# A nanobody against an Actinomycetota antibiotic biosynthesis monooxygenase

Target, antibiotic biosynthesis monooxygenase: MVGVLARFEFIAGHEEEISRFFAEGRAIVEGQPVSTGWYAARLGPTTYAAFAVFATEADRDGLLAAGGPVLSKTYGHLFAVPPTFDKADIVEHRTPAPVE

Starting nanobody, numbered sequentially along the chain: QVQLVESGGGVVQPGRSLRLSCAASGSISDIYVMGWYRQAPGKQRELVASINIDNGRTNYADSVKGRFTISRDNSKNTMYLQMNSLKPEDTAVYYCYAWADVEDEDSGWQIEQYWGQGTQVTVSS

Backbone model:
């Protein structure tokens, strides 16, 4: 089980477009049957991170290659610095049962 | 792989204008953003303006809004910064930058950033 940690720093004043960026990121993940978990979090006013989990490195790398350029072409002007993507091995995890 | 060359800097009086140019060459087809940063002595580098190559959307620092205009020519190879109503606080080294998508079989998707050498702008009486 592998993951990727994405870090984003945005230019201030673009909250609606930043929301659309993450909404489209979620849609890309939901459209691919390969992700087993995905979270996007705001760490500060313009600072965000996302963490995604995959069964295999091939699944992770395929999603990044398919989704990354689409998002950068549409939203790349929002980044204050280039996003970073750190590949990770999952050493521990817990996914609770869904709460309805 | 991408080379950026700035030009158009100089010394001008307050209230005057300058136009900076940035010429891109090399493997330019994957560039999706170009823009300008500046760095004044003793300060951190700050974003001045950016332009999305695919959709033309622009961003400006609040300190330059209404005074500076970023644009590019039809070839997508040259970007401009028109700087009007210059103030002493605009004095800095101005750097052209570009970001490009890079495909990597082991990493999937990567972003490469490219910088010019910088051009000095000095606004002084």
């Amino acid at each position: 089980m592998v993951g990727v940690l994405a870090r984003f720093e945005f230019i201030a004043g673009h909250e609606e477009e930043i929301s659309r960026f993450f909404a489209e990121g979620r849609a890309i993940v939901e459209g691919q049957p390969v992700s087993t978990g995905w979270y996007a979090a705001r760490l500060g006013p313009t600072t965000y991170a996302a963490f995604a989990v995959f069964a295999t490195e091939a699944d992770r790398d395929g999603l990044l290659a398919a989704g990354g350029p689409v998002l950068s072409k549409t939203y790349g002007h929002l980044f204050a610095v280039p996003p970073t993507f750190d590949k990770a091995d999952i050493v521990e995890h817990r996914t609770p049962a869904p709460v309805e | 792989q991408v080379q950026l060359v700035e030009s158009g800097g100089g010394v001008v009086q307050p209230g005057r204008s300058l136009r900076l140019s940035c010429a891109a060459s090399g493997s330019i087809s994957d560039i999706y953003v170009m823009g300008w940063y500046r760095q004044a002595p003793g300060k951190q580098r700050e974003l001045v303006a950016s332009i999305n190559i695919d959709n033309g959307r622009t961003n400006y620092a609040d300190s330059v809004k209404g005074r500076f205009t970023i644009s590019r020519d039809n070839s997508k190879n040259t970007m401009y910064l028109q700087m009007n109503s210059l103030k002493p606080e605009d004095t800095a080294v101005y750097y052209c930058y570009a970001w490009a998508d890079v495909e990597d079989e082991d990493s999937g998707w990567q972003i490469e950033q490219y910088w010019g050498q910088g051009t000095q702008v000095t606004v002084s009486s």

Every structure and binding effect described here is predicted by computation rather than measured.

## Step 1: position 101

Replacing the nanobody's Asp101 with Ala, in CDR3, is predicted to diminish binding. Neither design settles into a reliable modelled pose, so contacts cannot explain the loss. The starting design remains the parent.

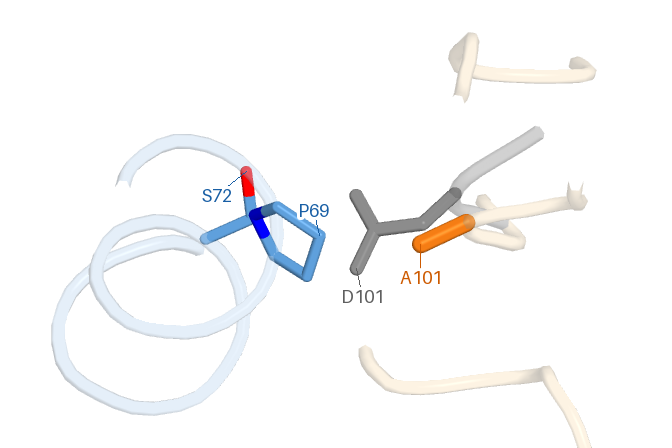
Asp101 to Ala near target Pro69 and Ser72, with the old side chain gray, the new one orange and target residues blue. Here and below, any dashes link polar atoms that lie close in one sampled model; only those that persist from model to model count as bonds in the text.

## Step 2: positions 99 and 103

Trp99 to Phe and Glu103 to Trp, both in CDR3, are predicted to boost binding greatly. A defined pose emerges, with Phe99 against the target's loop residues Phe79, Val81 and Pro82, and Trp103 on its helical Ala65. Both rings plausibly help by covering nonpolar surface, though their contributions cannot be separated. This variant becomes the parent.

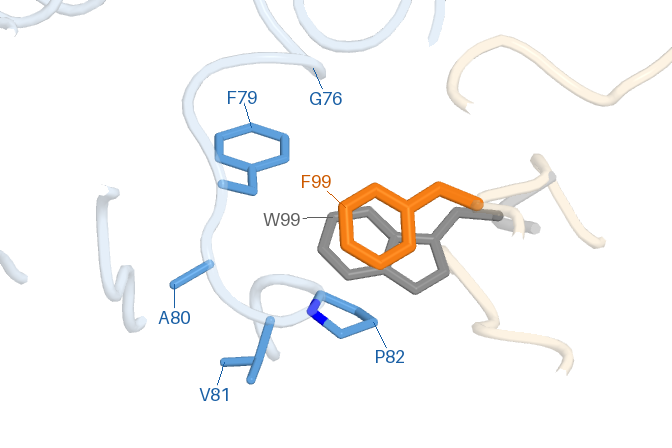
Trp99 to Phe beside target Phe79, Val81 and Pro82.

## Step 3: positions 32 and 111

Together, Tyr32 to Phe in CDR1 and Ile111 to His in CDR3 are predicted to diminish binding sharply. In the parent, Tyr32 lies along the target's Ser72, Lys73 and Gly76, while Ile111 covers Pro82 and Pro83. The variant has no dependable pose. Polar histidine may suit the prolines poorly, but this step cannot assign blame. Both replacements are dropped.

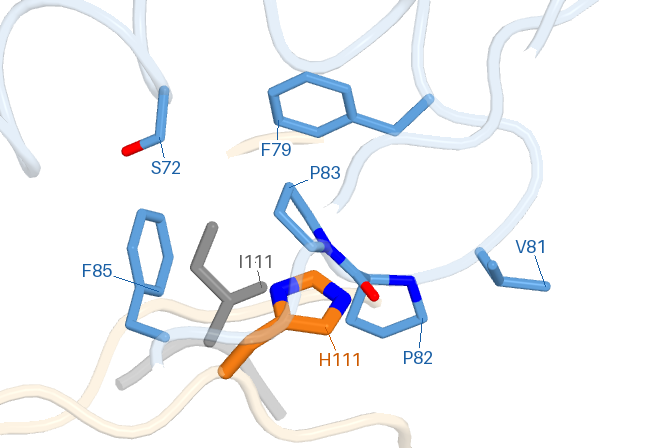
Ile111 to His near target Pro82 and Pro83, with the variant laid onto the parent's pose.

## Step 4: positions 107 and 109

Predicted binding is essentially unchanged by Ser107 to Gln and Trp109 to Tyr in CDR3. Gln107 preserves a hydrogen bond to target Lys87, which uses the nanobody's backbone. Tyr109 keeps tryptophan's contacts with target Gly68, Pro69 and Phe85, adding Leu64 and a hydrogen bond to the Gly68 backbone. Nanobody Ile111 also reaches Phe85. The extra contacts bring no net gain, and the parent stays.

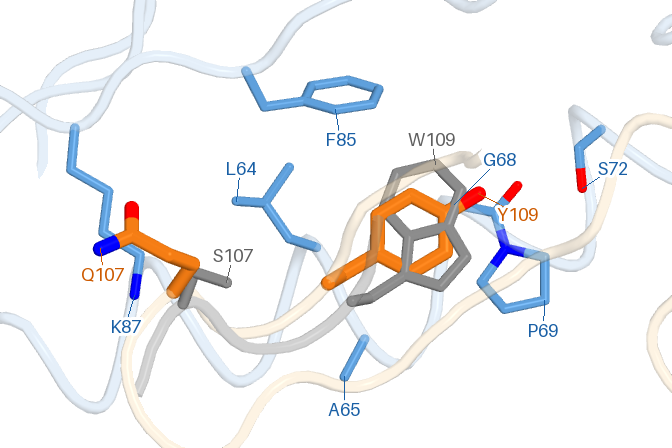
Trp109 to Tyr and Ser107 to Gln near target Leu64, Gly68, Pro69, Phe85 and Lys87.

## Step 5: position 99

Phe99 to Ile, alone, is predicted to diminish binding severely. Phenylalanine meets the target's Phe79, Val81 and Pro82, whereas isoleucine makes no lasting contact. Hydrophobicity is evidently not enough: the shorter, β-branched side chain probably cannot reach this patch. Phe99 is retained.

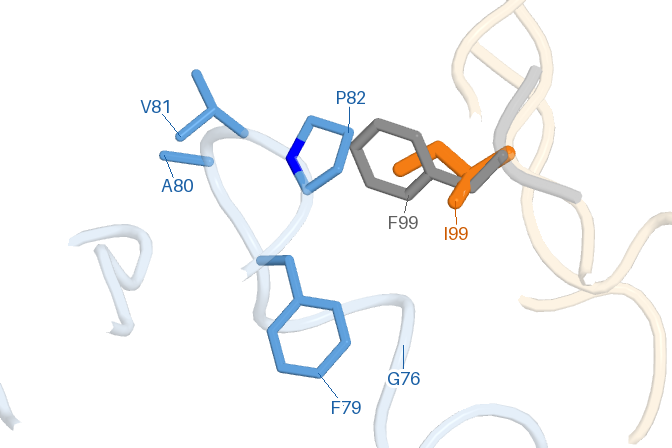
Phe99 to Ile beside target Phe79, Val81 and Pro82.

## Step 6: positions 57 and 110

Arg57 to Tyr in CDR2 and Gln110 to Tyr in CDR3 leave predicted binding about the same. Tyr57 maintains contact with target His77 but gives up arginine's salt bridge to Glu17. It also removes a positive charge near the target's Arg20, so the two effects may cancel. Gln110 only grazes target Phe85, and Tyr110 finds no consistent partner. Neither replacement is kept.

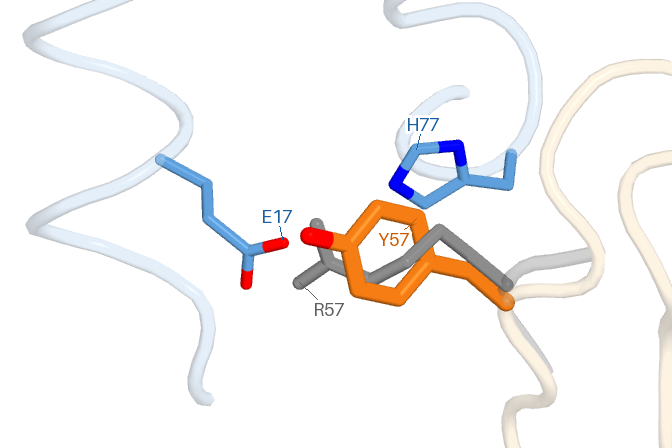
Arg57 to Tyr near target Glu17 and His77.

## Step 7: position 52

In CDR2, Asn52 to Gly is predicted to diminish binding. Asparagine rests against the target's His77 and hydrogen-bonds both to it and to the Lys73 backbone. Glycine forms neither bond and merely brushes His77. A new contact between nanobody Trp109 and target Leu64 apparently does not compensate, and Asn52 stays.

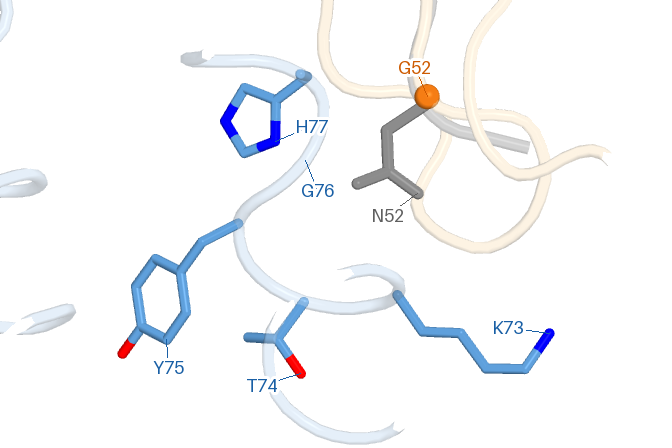
Asn52 to Gly beside target Lys73, Thr74 and His77.

## Step 8: positions 50 and 57

A boost in binding is predicted for Ser50 to Asn with Arg57 to Lys, both in CDR2. Serine hardly reaches target His77, but the longer asparagine lies against it and hydrogen-bonds to its backbone. Lys57 reproduces arginine's contacts, including the salt bridge to target Glu17 and the proximity to Arg20. Asn50 is thus the likelier contributor, though it is not tested alone. Both replacements pass into the new parent.

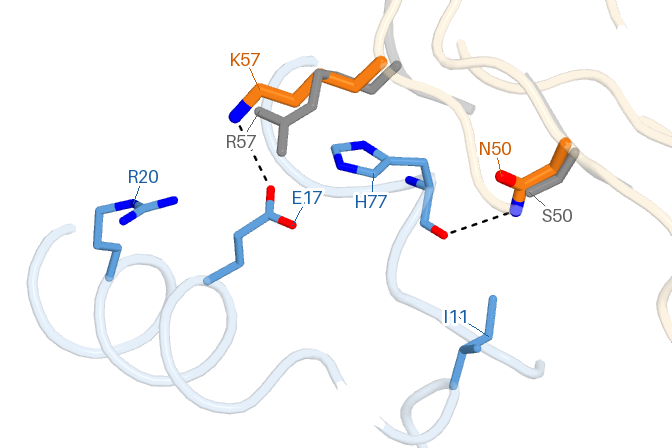
Ser50 to Asn and Arg57 to Lys near target Glu17, Arg20 and His77.

## Step 9: positions 50 and 107

Asn50 to Asp, combined with Ser107 to Phe, is predicted to diminish binding markedly. Asp50 loses the bond to the target's His77 backbone and only skims Ile11 and His77. Unlike an amide, a carboxylate cannot donate a hydrogen bond to a backbone carbonyl, which may explain this. Phe107 leans on target Lys87 but loses the backbone bond there. Either replacement could be responsible, and both are discarded.

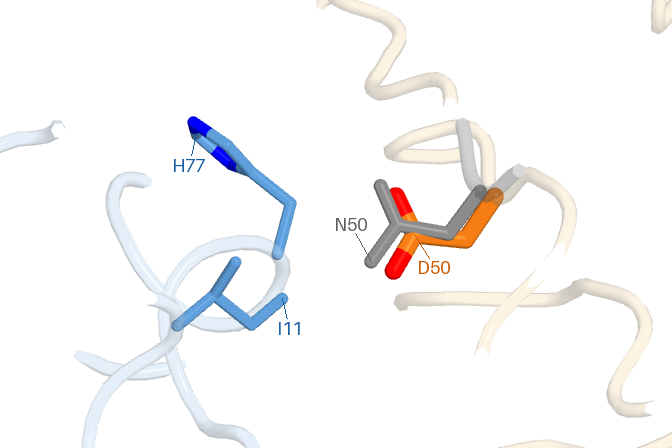
Asn50 to Asp near target Ile11 and His77.

## Step 10: position 52

On its own, Asn52 to His is predicted to diminish binding steeply. In this parent, asparagine bonds to the target's His77 and to the backbone of Lys73 and Thr74. Histidine touches Lys73 and His77 but retains only the Lys73 bond. Its rigid ring probably cannot match the compact amide's geometry against this helix. The parent stands.

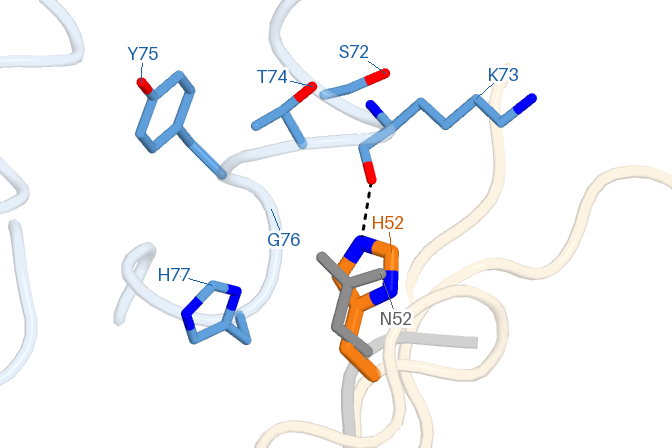
Asn52 to His beside target Lys73, Thr74 and His77.

## Step 11: position 32

Tyr32 to Phe, this time alone, is predicted to boost binding. Without its hydroxyl, the ring still contacts target Ser72, Lys73 and Gly76 and now meets Phe79, suggesting a better nonpolar fit. Nanobody Trp109 also gains target Leu64. This points to His111 as the problem in step 3, although the parent has changed since then. Phe32 is carried forward.

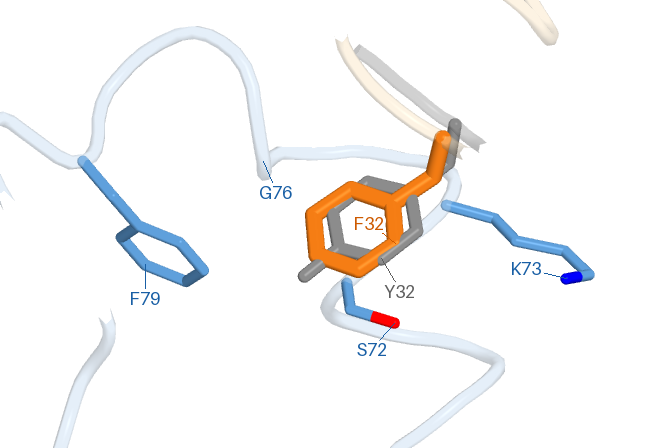
Tyr32 to Phe among target Ser72, Lys73, Gly76 and Phe79.

## Step 12: positions 99 and 109

Pairing Phe99 to Met with Trp109 to Tyr is predicted to boost binding. Long, flexible methionine holds the target's Phe79, Val81 and Pro82, where isoleucine did not. Tyr109 keeps target Leu64, Gly68, Pro69 and Phe85, adding Ala65 and a hydrogen bond to the Gly68 backbone. Elsewhere, nanobody Ile111 gains target Phe85, and Phe32 leaves Lys73.

Tyr109 was part of a neutral pair in step 4, so its new bond cannot simply be credited with the gain. Both replacements enter the parent.

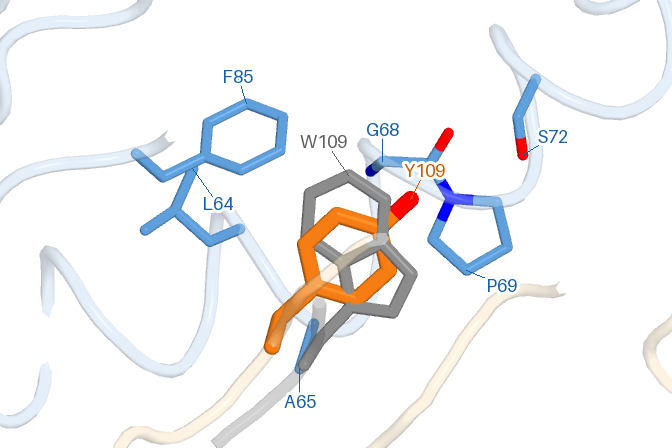
Trp109 to Tyr among target Leu64, Ala65, Gly68, Pro69 and Phe85.

## Step 13: positions 52 and 111

Binding is predicted to diminish with Asn52 to Ile and Ile111 to His. Ile52 contacts target Gly76 and His77, but its side chain cannot hydrogen-bond. Nanobody Asn55 and Asn59 also lose their bonds to the target backbone at Thr74 and His77, respectively. His111 keeps isoleucine's partners, Pro82, Pro83 and Phe85, while the bond to target Lys87 shifts from Ser107 to Asp106. The disrupted CDR2 network is a plausible cause, though His111 may contribute. The parent is unchanged.

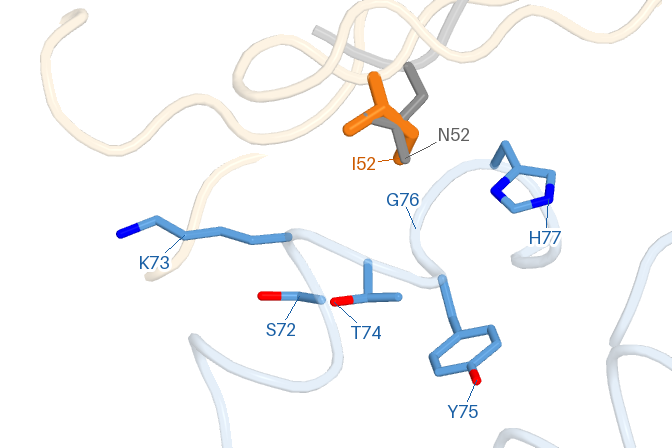
Asn52 to Ile beside target Thr74, Gly76 and His77.

## Step 14: position 108

Gly108 to Arg in CDR3 has little effect on predicted binding. Glycine makes glancing contact with target Lys87, and arginine has no stable partner. Neighbouring Ser107 loses its backbone bond to Lys87, which suggests that this bond is dispensable. Gly108 remains.

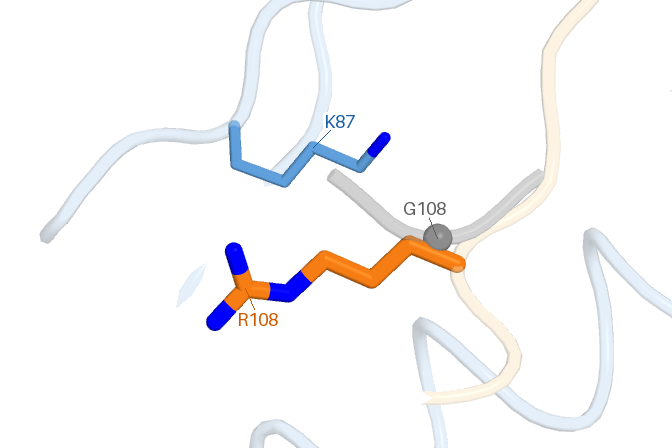
Gly108 to Arg near target Lys87.

## Step 15: positions 32 and 109

Changing both Phe32 and Tyr109 to Leu is predicted to diminish binding. Leu32 touches target Ser72 and Lys73 but gives up Gly76 and Phe79. Leu109 keeps only Gly68, without the hydrogen bond, and nanobody Asp101 loses target Pro69. Leucine seems too small to cover what the rings cover, although the cost cannot be divided between the sites. Both aromatics stay.

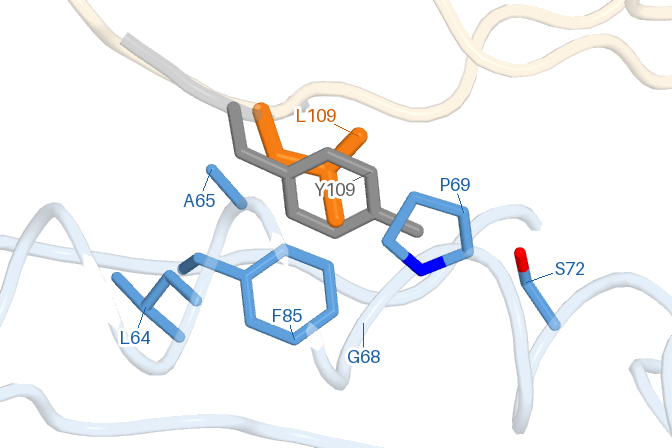
Tyr109 to Leu among target Leu64, Ala65, Gly68, Pro69 and Phe85.

## Step 16: positions 52 and 103

Asn52 to Tyr with Trp103 to Tyr is predicted to diminish binding greatly. Tyr52 preserves the bonds to the target's Lys73 and Thr74 backbone but loses the one to His77, and nanobody Asn55 loses its bond to Thr74. Tyr103 still touches target Ala65 but lacks tryptophan's bond to that residue's backbone and its contact with Pro69. Either site could account for the decline, and neither replacement is kept.

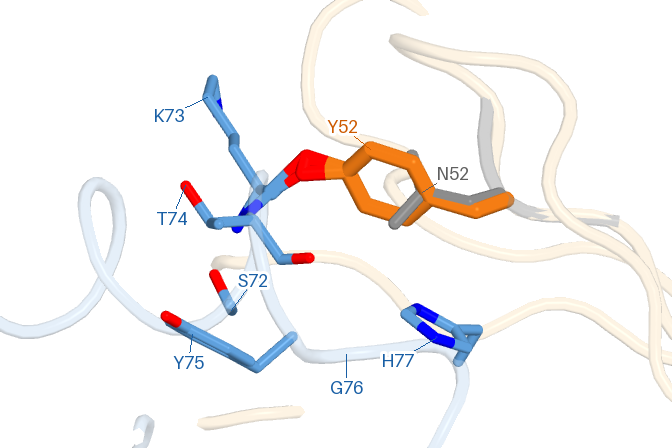
Asn52 to Tyr beside target Lys73, Thr74 and His77.

## The resulting design

The best design is the parent from step 12, which carries Phe32, Asn50, Lys57, Met99, Trp103 and Tyr109. It has a confidently modelled interface and is predicted to bind far better than the start.

Final nanobody: QVQLVESGGGVVQPGRSLRLSCAASGSISDIFVMGWYRQAPGKQRELVANINIDNGKTNYADSVKGRFTISRDNSKNTMYLQMNSLKPEDTAVYYCYAMADVWDEDSGYQIEQYWGQGTQVTVSS

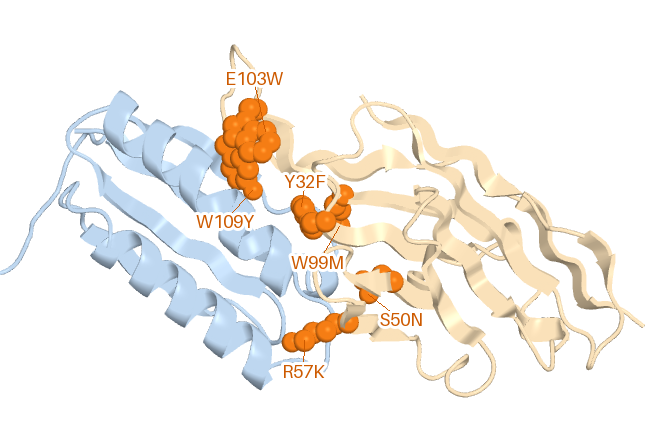
The whole final complex, with the target pale blue, the nanobody pale orange and side chains that differ from the start as orange spheres.

## What this target wants from a binder

The predictions favor nonpolar cover for the target's loop from Phe79 to Pro83. Nanobody position 99 needs reach, supplied by Met or Phe. Phe suits position 32 better than Tyr, and Ile111 covers the prolines and Phe85. Along the helical surface from Leu64 to Pro69, the favored residues are aromatics that can also bond to the target backbone: Trp103 and Tyr109, with Trp a workable alternative at 109.

Around target Lys73, Thr74 and His77, the predictions favor small, neutral amides. Asn52 has the strongest support, since every variant replacing it loses the His77 hydrogen bond and fares worse. Asn50, Asn55 and Asn59 complete that network. Positions 57, 108 and 110 appear more tolerant.

The clearest replacements to avoid are Ile at 99 and Gly or His at 52. Ala101 also fares poorly, and the final model shows Asp101 bonding to target Ser72. Asp50, Phe107, His111, Tyr103, Ile or Tyr at 52, and Leu at 32 or 109 are suspect, but each appears only in an unfavorable pair.